The target is a bacterial GNAT family acetyltransferase.

Target sequence: MDWREYMENYRLIEPCGSFEKEFERMANDFKEHGELDYPKYYYGNFDEFLNEIKILKSGINLPEGYVATVTYWMVNSNNEILGSIRYREKLNEDTKINGGHIGYDISPSKRKLGYGKIMLKLLLEKLKEEKVSNILLTVVQDNLASIKIIESNGGVLRDTVFSSSSKEYMKRYWICL

Starting minibinder sequence: MSRRRLRKAIAFYKLRNGDQRIAVVDVPADAVDEVEVEVPGRLYDFEFQADGRTLAAKRERRR

Modelled complex:
């Protein structure tokens, strides 16, 4: 798919109040697929979610080890939320292994339809326009779906490191914008 | 035995995938240093930050 066609059919937005019904639909999608390690949709209500992302975006008074984070949703032309992608401009010692600059997820019922590739591309194009030059992505070594998304967006594998916190081997990819 | 008085604190924690999370939680009003607090589906030891109102997760407890 041509990237201009992506821009015509899909866009990134920051979460806002007019999407409460879609937020609830996405939360139920995770719940119905038994994804218990995705508690943001089980944890708190929509207003608490909006407040959480506001605080994280501000970067003000975050504890040591926490970094400012901007949250986006990818929506289609019908304003359906397909997934969520997060950008962390600054890295610390933890995020260099766990999470990198970008984390994302696709609603379970929307997976394997190419949306992850599109969503990452949309964010990378935005960051390129903002003159960001290098992006670190980390992925558990056997997460083949995410590896394909990263590599299809120009990710180059640089190393594999052990994460003491997750007890997983993490592949570290760099994307030069 | 009377119930302890509670106060609000802002708790920061991380998921295993690196995602950062925030919860407003109740803690004992006289709590200092560390507190054990349940957030949905998870139990953490939290450490008070210098402002006395912010908590940062130190370790996840197993149940």
């Amino acid at each position: 798919m041509d990237w201009r066609e992506y821009m015509e059919n899909y866009r990134l937005i920051e979460p806002c109040g007019s999407f409460e019904k879609e937020f609830e639909r996405m939360a139920n999608d995770f719940k119905e697929h038994g994804e218990l390690d995705y508690p943001k949709y089980y944890y708190g209500n929509f207003d608490e979610f909006l407040n959480e992302i506001k605080i994280l975006k501000s970067g003000i008074n975050l504890p040591e080890g926490y970094v400012a984070t901007v949250t986006y949703w990818m929506v289609n032309s019908n304003n359906e939320i397909l997934g969520s992608i997060r950008y962390r401009e600054k890295l610390n010692e933890d995020t260099k292994i766990n999470g990198g600059h970008i984390g994302y997820d696709i609603s379970p019922s929307k997976r394997k339809l190419g949306y992850g590739k599109i969503m990452l591309k949309l964010l990378l194009e935005k960051l390129k326009e903002e003159k960001v030059s290098n992006i670190l992505l980390t992925v558990v070594q056997d997460n083949l779906a995410s590896i394909k998304i990263i590599e299809s967006n120009g990710g180059v594998l640089r190393d594999t490191v052990f994460s003491s916190s997750s007890k997983e081997y993490m592949k570290r990819y760099w994307i030069c914008l | 035995m009377s119930r302890r008085r509670l106060r609000k604190a802002i708790a920061f924690y991380k998921l295993r995938n690196g995602d950062q999370r925030i919860a407003v939680v109740d803690v004992p009003a006289d709590a200092v240093d560390e507190v054990e607090v349940e957030v949905p589906g998870r139990l953490y030891d939290f450490e008070f930050q210098a402002d006395g109102r912010t908590l940062a997760a130190k370790r996840e407890r197993r149940r």

All the effects described here come from scoring the interface in computationally predicted structures, and none is measured.

The first step, K14R, is far inferior to the starting design by the score. The binder's Lys14, on strand 1, forms a salt bridge with target Asp94, lies against target Tyr66 and hydrogen-bonds to the backbone of target Gly65. With arginine, the binder cannot be placed reliably. The charge is unchanged, which suggests that the site also depends on lysine's reach or compact tip. The starting design remains the parent, the design on which the next substitution is made.

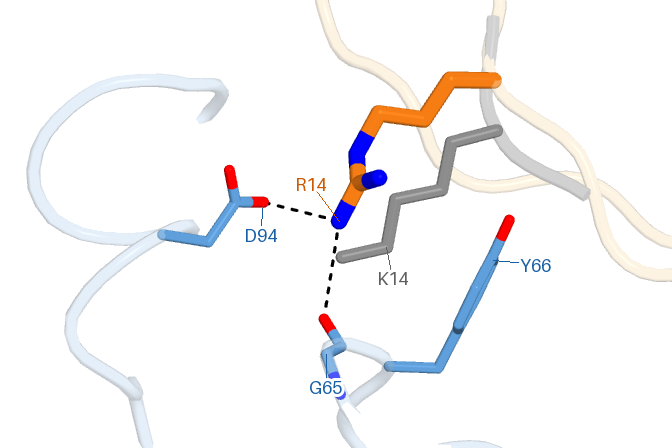
K14R, with the old side chain in gray, the new one in orange and target Gly65, Tyr66 and Asp94 in blue. Throughout, dashed lines are the polar contacts of just the one model drawn; the text counts only contacts that most of the models share.

K14L also scores far below the parent. Leucine offers a nonpolar surface that might suit target Tyr66, but its side chain can neither pair with Asp94 nor donate a hydrogen bond to Gly65. No dependable complex is predicted. Taken with the arginine result, this points to a need for both the charge and the shape of lysine.

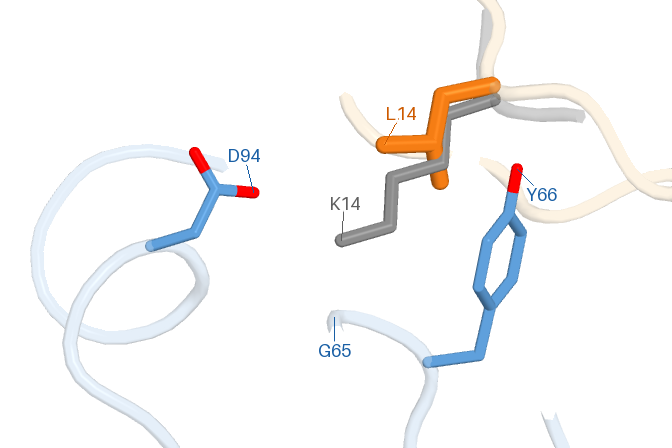
K14L beside target Gly65, Tyr66 and Asp94.

With F12M, the design is inferior by a large margin. The binder's Phe12 rests among target Ile55, Leu62, Pro63 and Tyr66, and its backbone hydrogen-bonds to Tyr66. Methionine is also hydrophobic, yet it leaves the binder's position uncertain. A flexible chain is probably a poor replacement for a flat, rigid ring across this patch, and Phe12 stays.

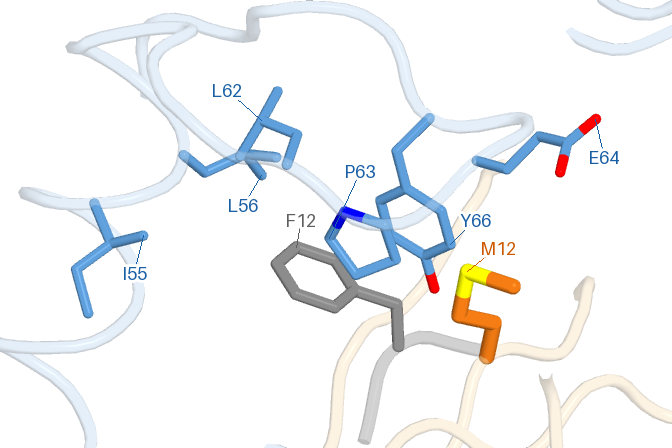
F12M among target Ile55, Leu56, Leu62, Pro63, Glu64 and Tyr66.

The next step, I22V, is superior by the score and becomes the parent. On the binder's strand 2, valine keeps isoleucine's backbone hydrogen bond to target Glu52 and sits against the same target residues, Glu52, Ile55 and Leu56. The contacts therefore do not explain the gain. Both residues are beta-branched and suit a strand, and the smaller may simply fit more easily against the target helix.

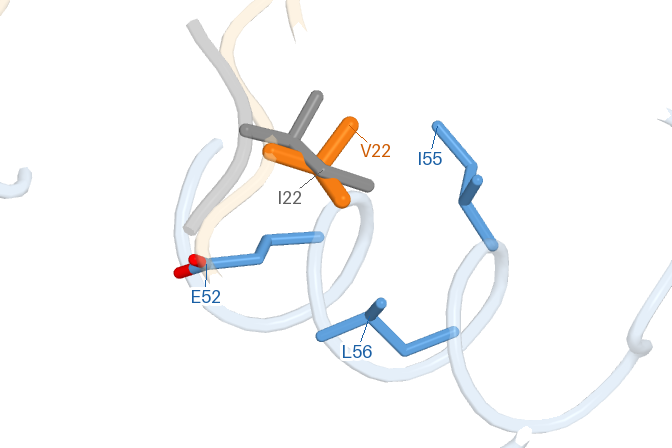
I22V against target Glu52, Ile55 and Leu56.

R21Q leaves the score about level and is not kept. The binder's Arg21 lies along target Pro39, Lys40 and Glu52 and forms a salt bridge with Glu52, whereas glutamine only grazes Lys40. Other contacts shift too: the backbone hydrogen bond of binder Val22 moves from target Glu52 to Lys40, binder Ile10 replaces Phe12 against target Ile55, and binder Pro40 reaches target Pro39. These gains may offset the lost salt bridge.

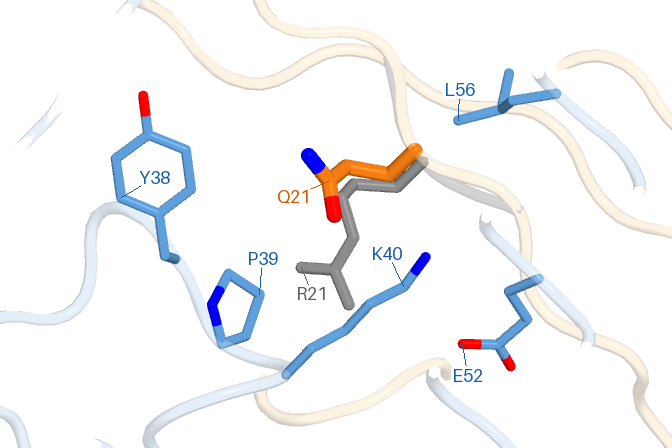
R21Q with target Tyr38, Pro39, Lys40, Glu52 and Leu56.

V22M+D51R proves far inferior to the parent. The binder's Met22 retains the backbone hydrogen bond and the contacts with target Glu52 and Ile55 but loses Leu56, while binder Phe12 comes away from Ile55. In a binder loop, Asp51 only brushes target Asn61, and Arg51 finds no lasting partner. Poorer packing around the longer methionine is plausible, but its effect cannot be separated from that of the charge reversal.

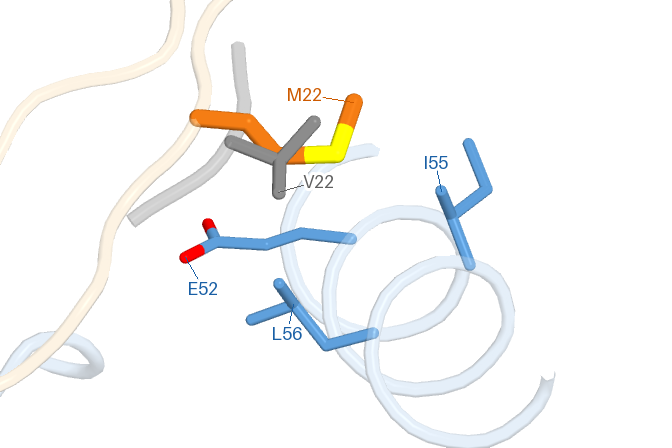
V22M beside target Glu52, Ile55 and Leu56.

By the score, P40D+L55M is superior, and both substitutions pass into the parent. The binder's loop residue Pro40 touches target Tyr43, and Asp40 extends that contact to target Pro39. On binder strand 5, Leu55 hardly reaches target Pro63, and Met55 has no consistent contact. The loop change looks the likelier contributor, since aspartate frees the backbone and brings a negative charge near target Lys40, but neither substitution is tested alone.

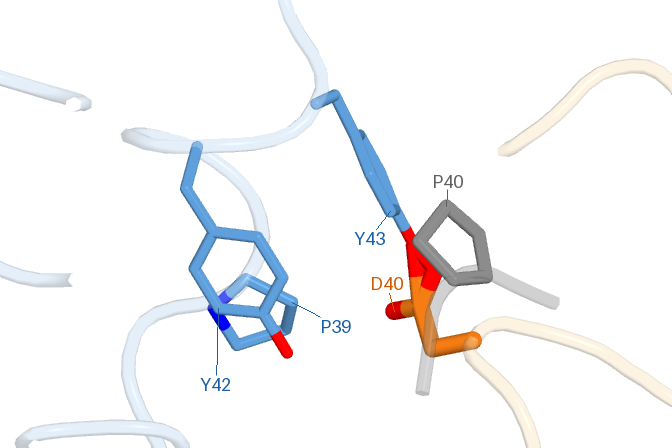
P40D near target Pro39, Tyr42 and Tyr43.

V22L+D40N scores on a par with the parent, which is retained. The binder's Leu22 makes the same contacts as valine, while Asn40 gives up target Pro39 and Tyr43 for a faint touch on Tyr41. Binder Phe12 also loses target Ile55, and binder Arg21 loses target Lys40. The contacts do not explain why these losses cost so little, but in this pairing neither valine at 22 nor a charge at 40 is essential.

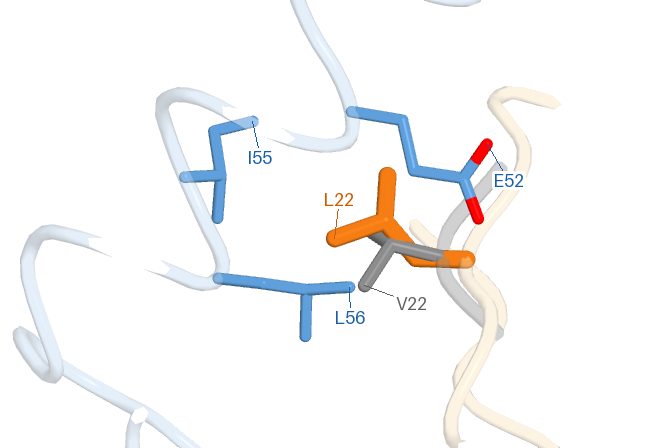
V22L against target Glu52, Ile55 and Leu56.

The score for F12I+R21Q is far inferior, and the prediction settles on no trustworthy arrangement. The pair removes both the binder's ring against target Ile55, Leu62, Pro63 and Tyr66 and its salt bridge to target Glu52. Because R21Q alone is neutral in an earlier parent and F12M alone is very costly, the loss of Phe12 is the more probable cause.

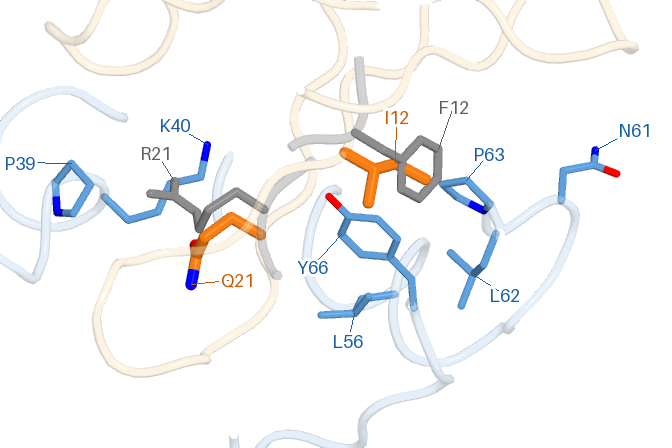
F12I+R21Q with target Pro39, Lys40, Leu56, Asn61, Leu62, Pro63 and Tyr66.

N17I is likewise far inferior by the score. The binder's Asn17 sits in the loop between strands 1 and 2 and has no stable contact with the target, so lost contacts cannot account for the result. The variant has no reliable placement. Asparagine readily adopts turn conformations that are difficult for isoleucine, so it may help to shape this loop.

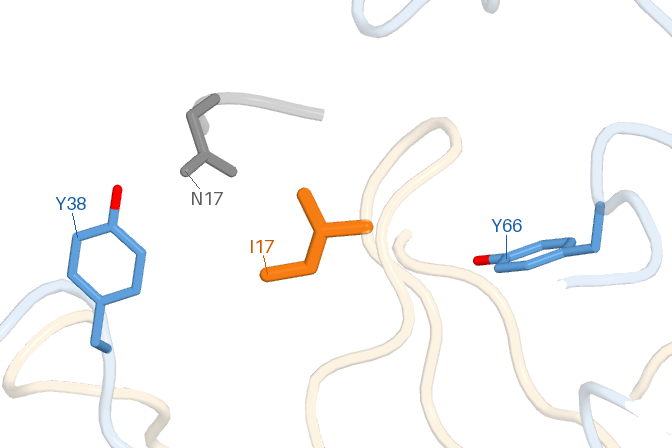
N17I, laid onto the parent's pose, with target Tyr38 and Tyr66.

K14E falls far below the parent in score and yields no credible model of the complex. Glutamate would set a negative charge beside target Asp94, where the binder's lysine forms a salt bridge, and it cannot donate the hydrogen bond to target Gly65. Repulsion may contribute, although the arginine and leucine results imply a more specific preference for lysine.

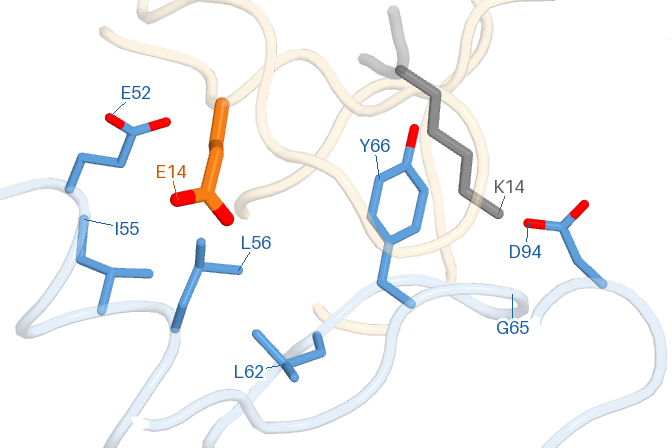
K14E, laid onto the parent's pose, with target residues including Gly65, Tyr66 and Asp94.

R21H gives a superior score and is carried forward. In the parent, the binder's Arg21 touches target Lys40 and forms a salt bridge with Glu52. Histidine holds Glu52 through a hydrogen bond and lays its ring against target Tyr38 and Pro39. Elsewhere, binder Tyr13 gains target Pro39, binder Arg16 gains target Ser166, and the backbone of binder Val22 adds a hydrogen bond to target Lys40. A compact polar ring seems to suit this site better than arginine or glutamine, perhaps because it serves both the acid and the neighbouring rings.

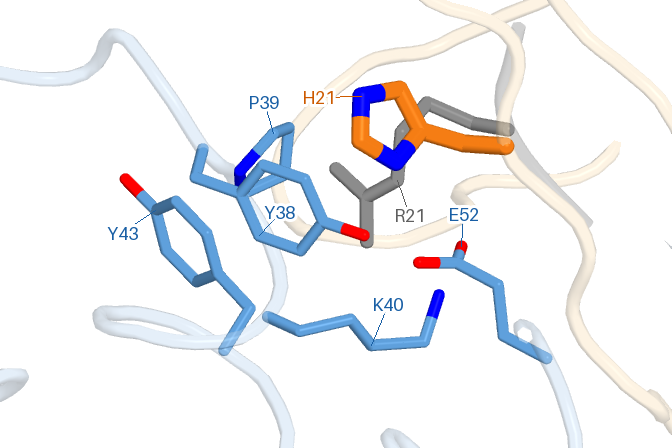
R21H among target Tyr38, Pro39, Lys40, Tyr43 and Glu52.

D51N makes no appreciable difference to the score and is set aside. Aspartate and asparagine in this binder loop both just skim target Asn61. Binder Leu15 picks up target Asp37, while binder His21 loses target Tyr38. The negative charge at this peripheral position appears to matter little.

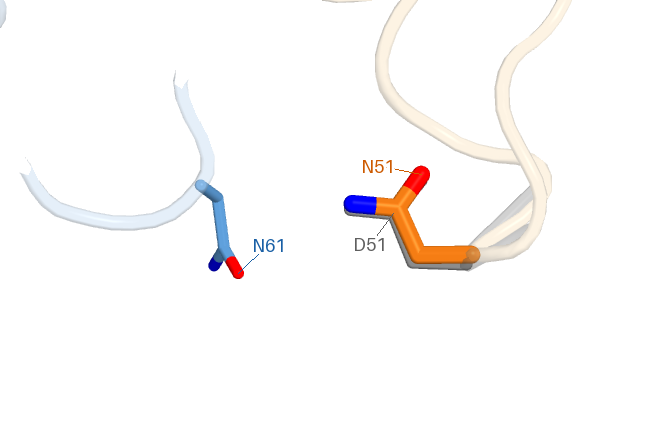
D51N beside target Asn61.

With I10V+R16K, the score is again essentially unchanged, and the parent stands. At binder position 10, on strand 1, valine is as marginal a neighbour of target Ile55 as isoleucine is. At loop position 16, lysine rests on target Ser166 as arginine does. Both substitutions conserve chemistry and contacts, in keeping with the level result.

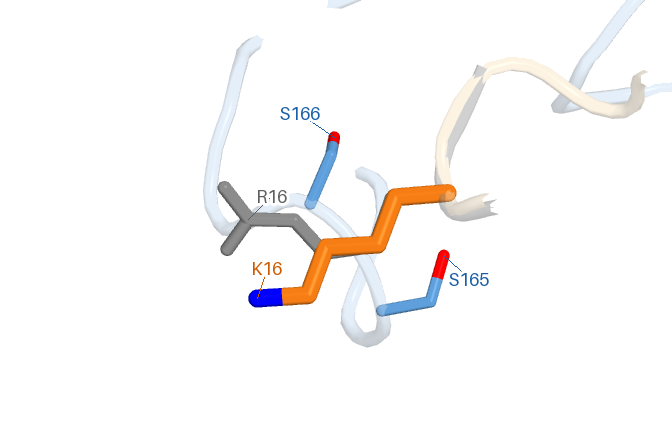
R16K near target Ser165 and Ser166.

N17H is inferior by a wide margin. In this parent, the binder's Asn17 makes only glancing contact with target Asn98 and Gly99, and with histidine the complex is no longer predicted with confidence. Such slight contacts hardly explain the drop. As a polar ring and a branched hydrophobic residue both fare badly, the loop may need asparagine's small size or its backbone preferences.

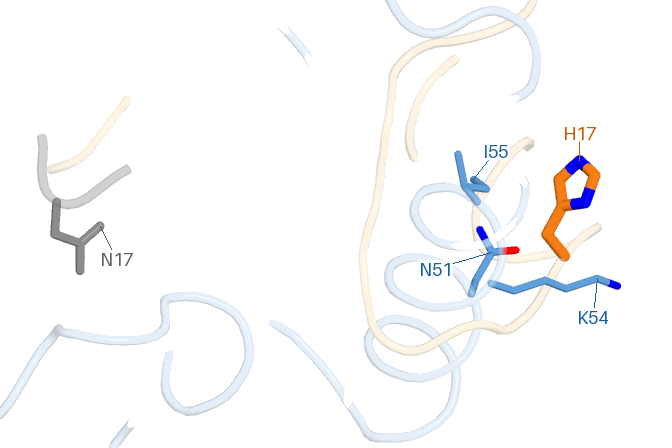
N17H, laid onto the parent's pose, with target Asn51, Lys54 and Ile55.

Y13L is inferior by the score and is dropped. Leucine preserves the backbone hydrogen bond from binder position 13 to target Tyr66 but loses tyrosine's contact with target Pro39. The binder's Arg16, Gln20 and His21 also lose target Ser166, Leu56 and Tyr38, respectively, although His21 gains Lys40. The larger aromatic side chain may help to seat both strands.

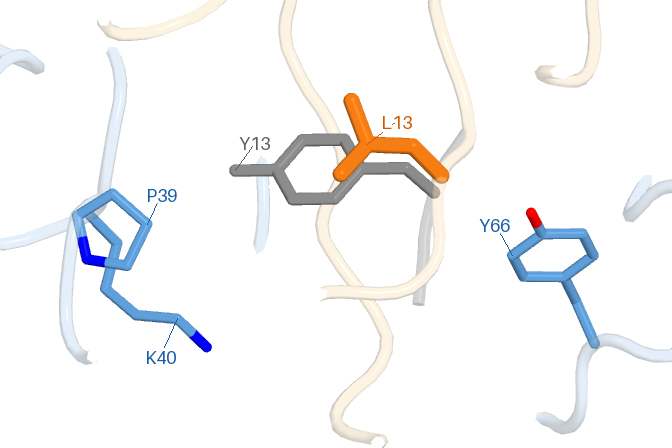
Y13L with target Pro39, Lys40 and Tyr66.

I10F scores about the same as the parent and is not adopted. The binder's Phe10 lies against target Ile55, which isoleucine scarcely reaches. Binder Phe12 gains target Leu56 and binder Leu15 gains target Asp37, but binder His21 loses target Tyr38. Extra packing at this edge brings no net benefit, possibly because it is traded against the fit elsewhere.

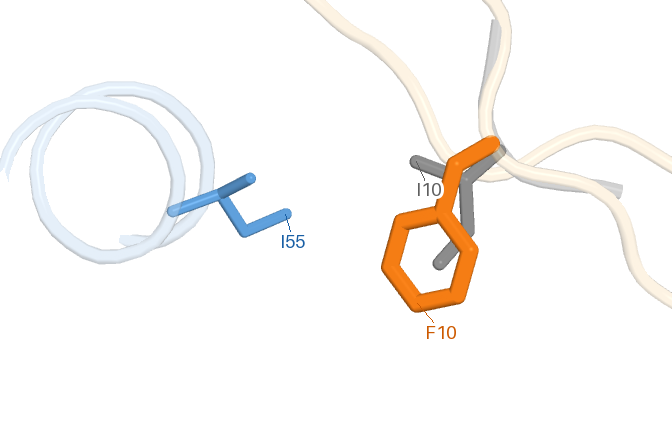
I10F beside target Ile55.

The best design overall is I22V+P40D+L55M+R21H. It is far superior to the starting design by the score, and its interface is predicted with confidence.

Final sequence: MSRRRLRKAIAFYKLRNGDQHVAVVDVPADAVDEVEVEVDGRLYDFEFQADGRTMAAKRERRR

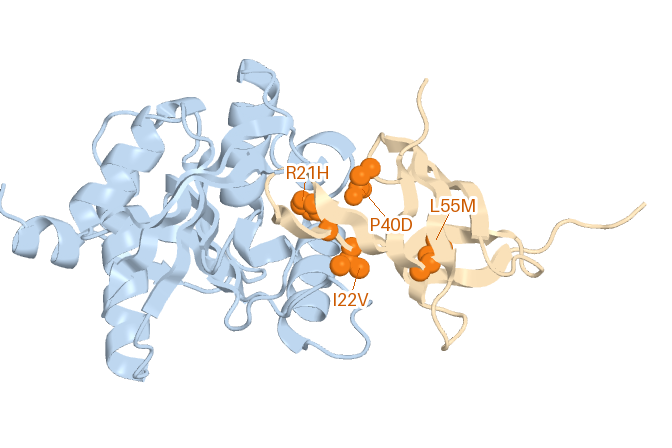
The whole final complex, with the target in pale blue, the binder in pale orange and the side chains that differ from the start as orange spheres.

For this target, the predictions favor a binder whose first two strands carry the interface. Strand 1 calls for phenylalanine at 12, covering target Ile55, Leu62, Pro63 and Tyr66, and lysine at 14, linking target Gly65, Tyr66 and Asp94. Tyrosine is preferred to leucine at binder position 13, against target Pro39. The following loop does best with Asn17, despite its minimal contact with the target.

On strand 2, the predictions favor histidine at 21, which combines a hydrogen bond to target Glu52 with packing against Tyr38 and Pro39. Binder position 22 suits a compact hydrophobic residue against target Ile55 and Leu56: valine is superior to isoleucine, and leucine is tolerated in the one pairing tried. Binder Asp40 meets target Pro39 and Tyr43 and, in the final model, forms a salt bridge with target Lys40, though its benefit is not separated from that of binder Met55.

Several modelled contacts remain untested by substitution. Binder Asp19 pairs with target Arg86 and Arg88, binder Gln20 hydrogen-bonds to target Thr69 and the Val67 backbone, and binder Leu15 touches target Pro39. The binder's Gln49, Thr54 and Ala56 gather around target Pro63.

The predictions argue most strongly against replacing the binder's Phe12, Lys14 or Asn17, even with a residue as similar as arginine is to lysine, and against combining Met22 with Arg51. Conservative changes at binder positions 16 and 51, and a smaller or larger hydrophobic residue at 10, are tolerated but offer no predicted gain in binding.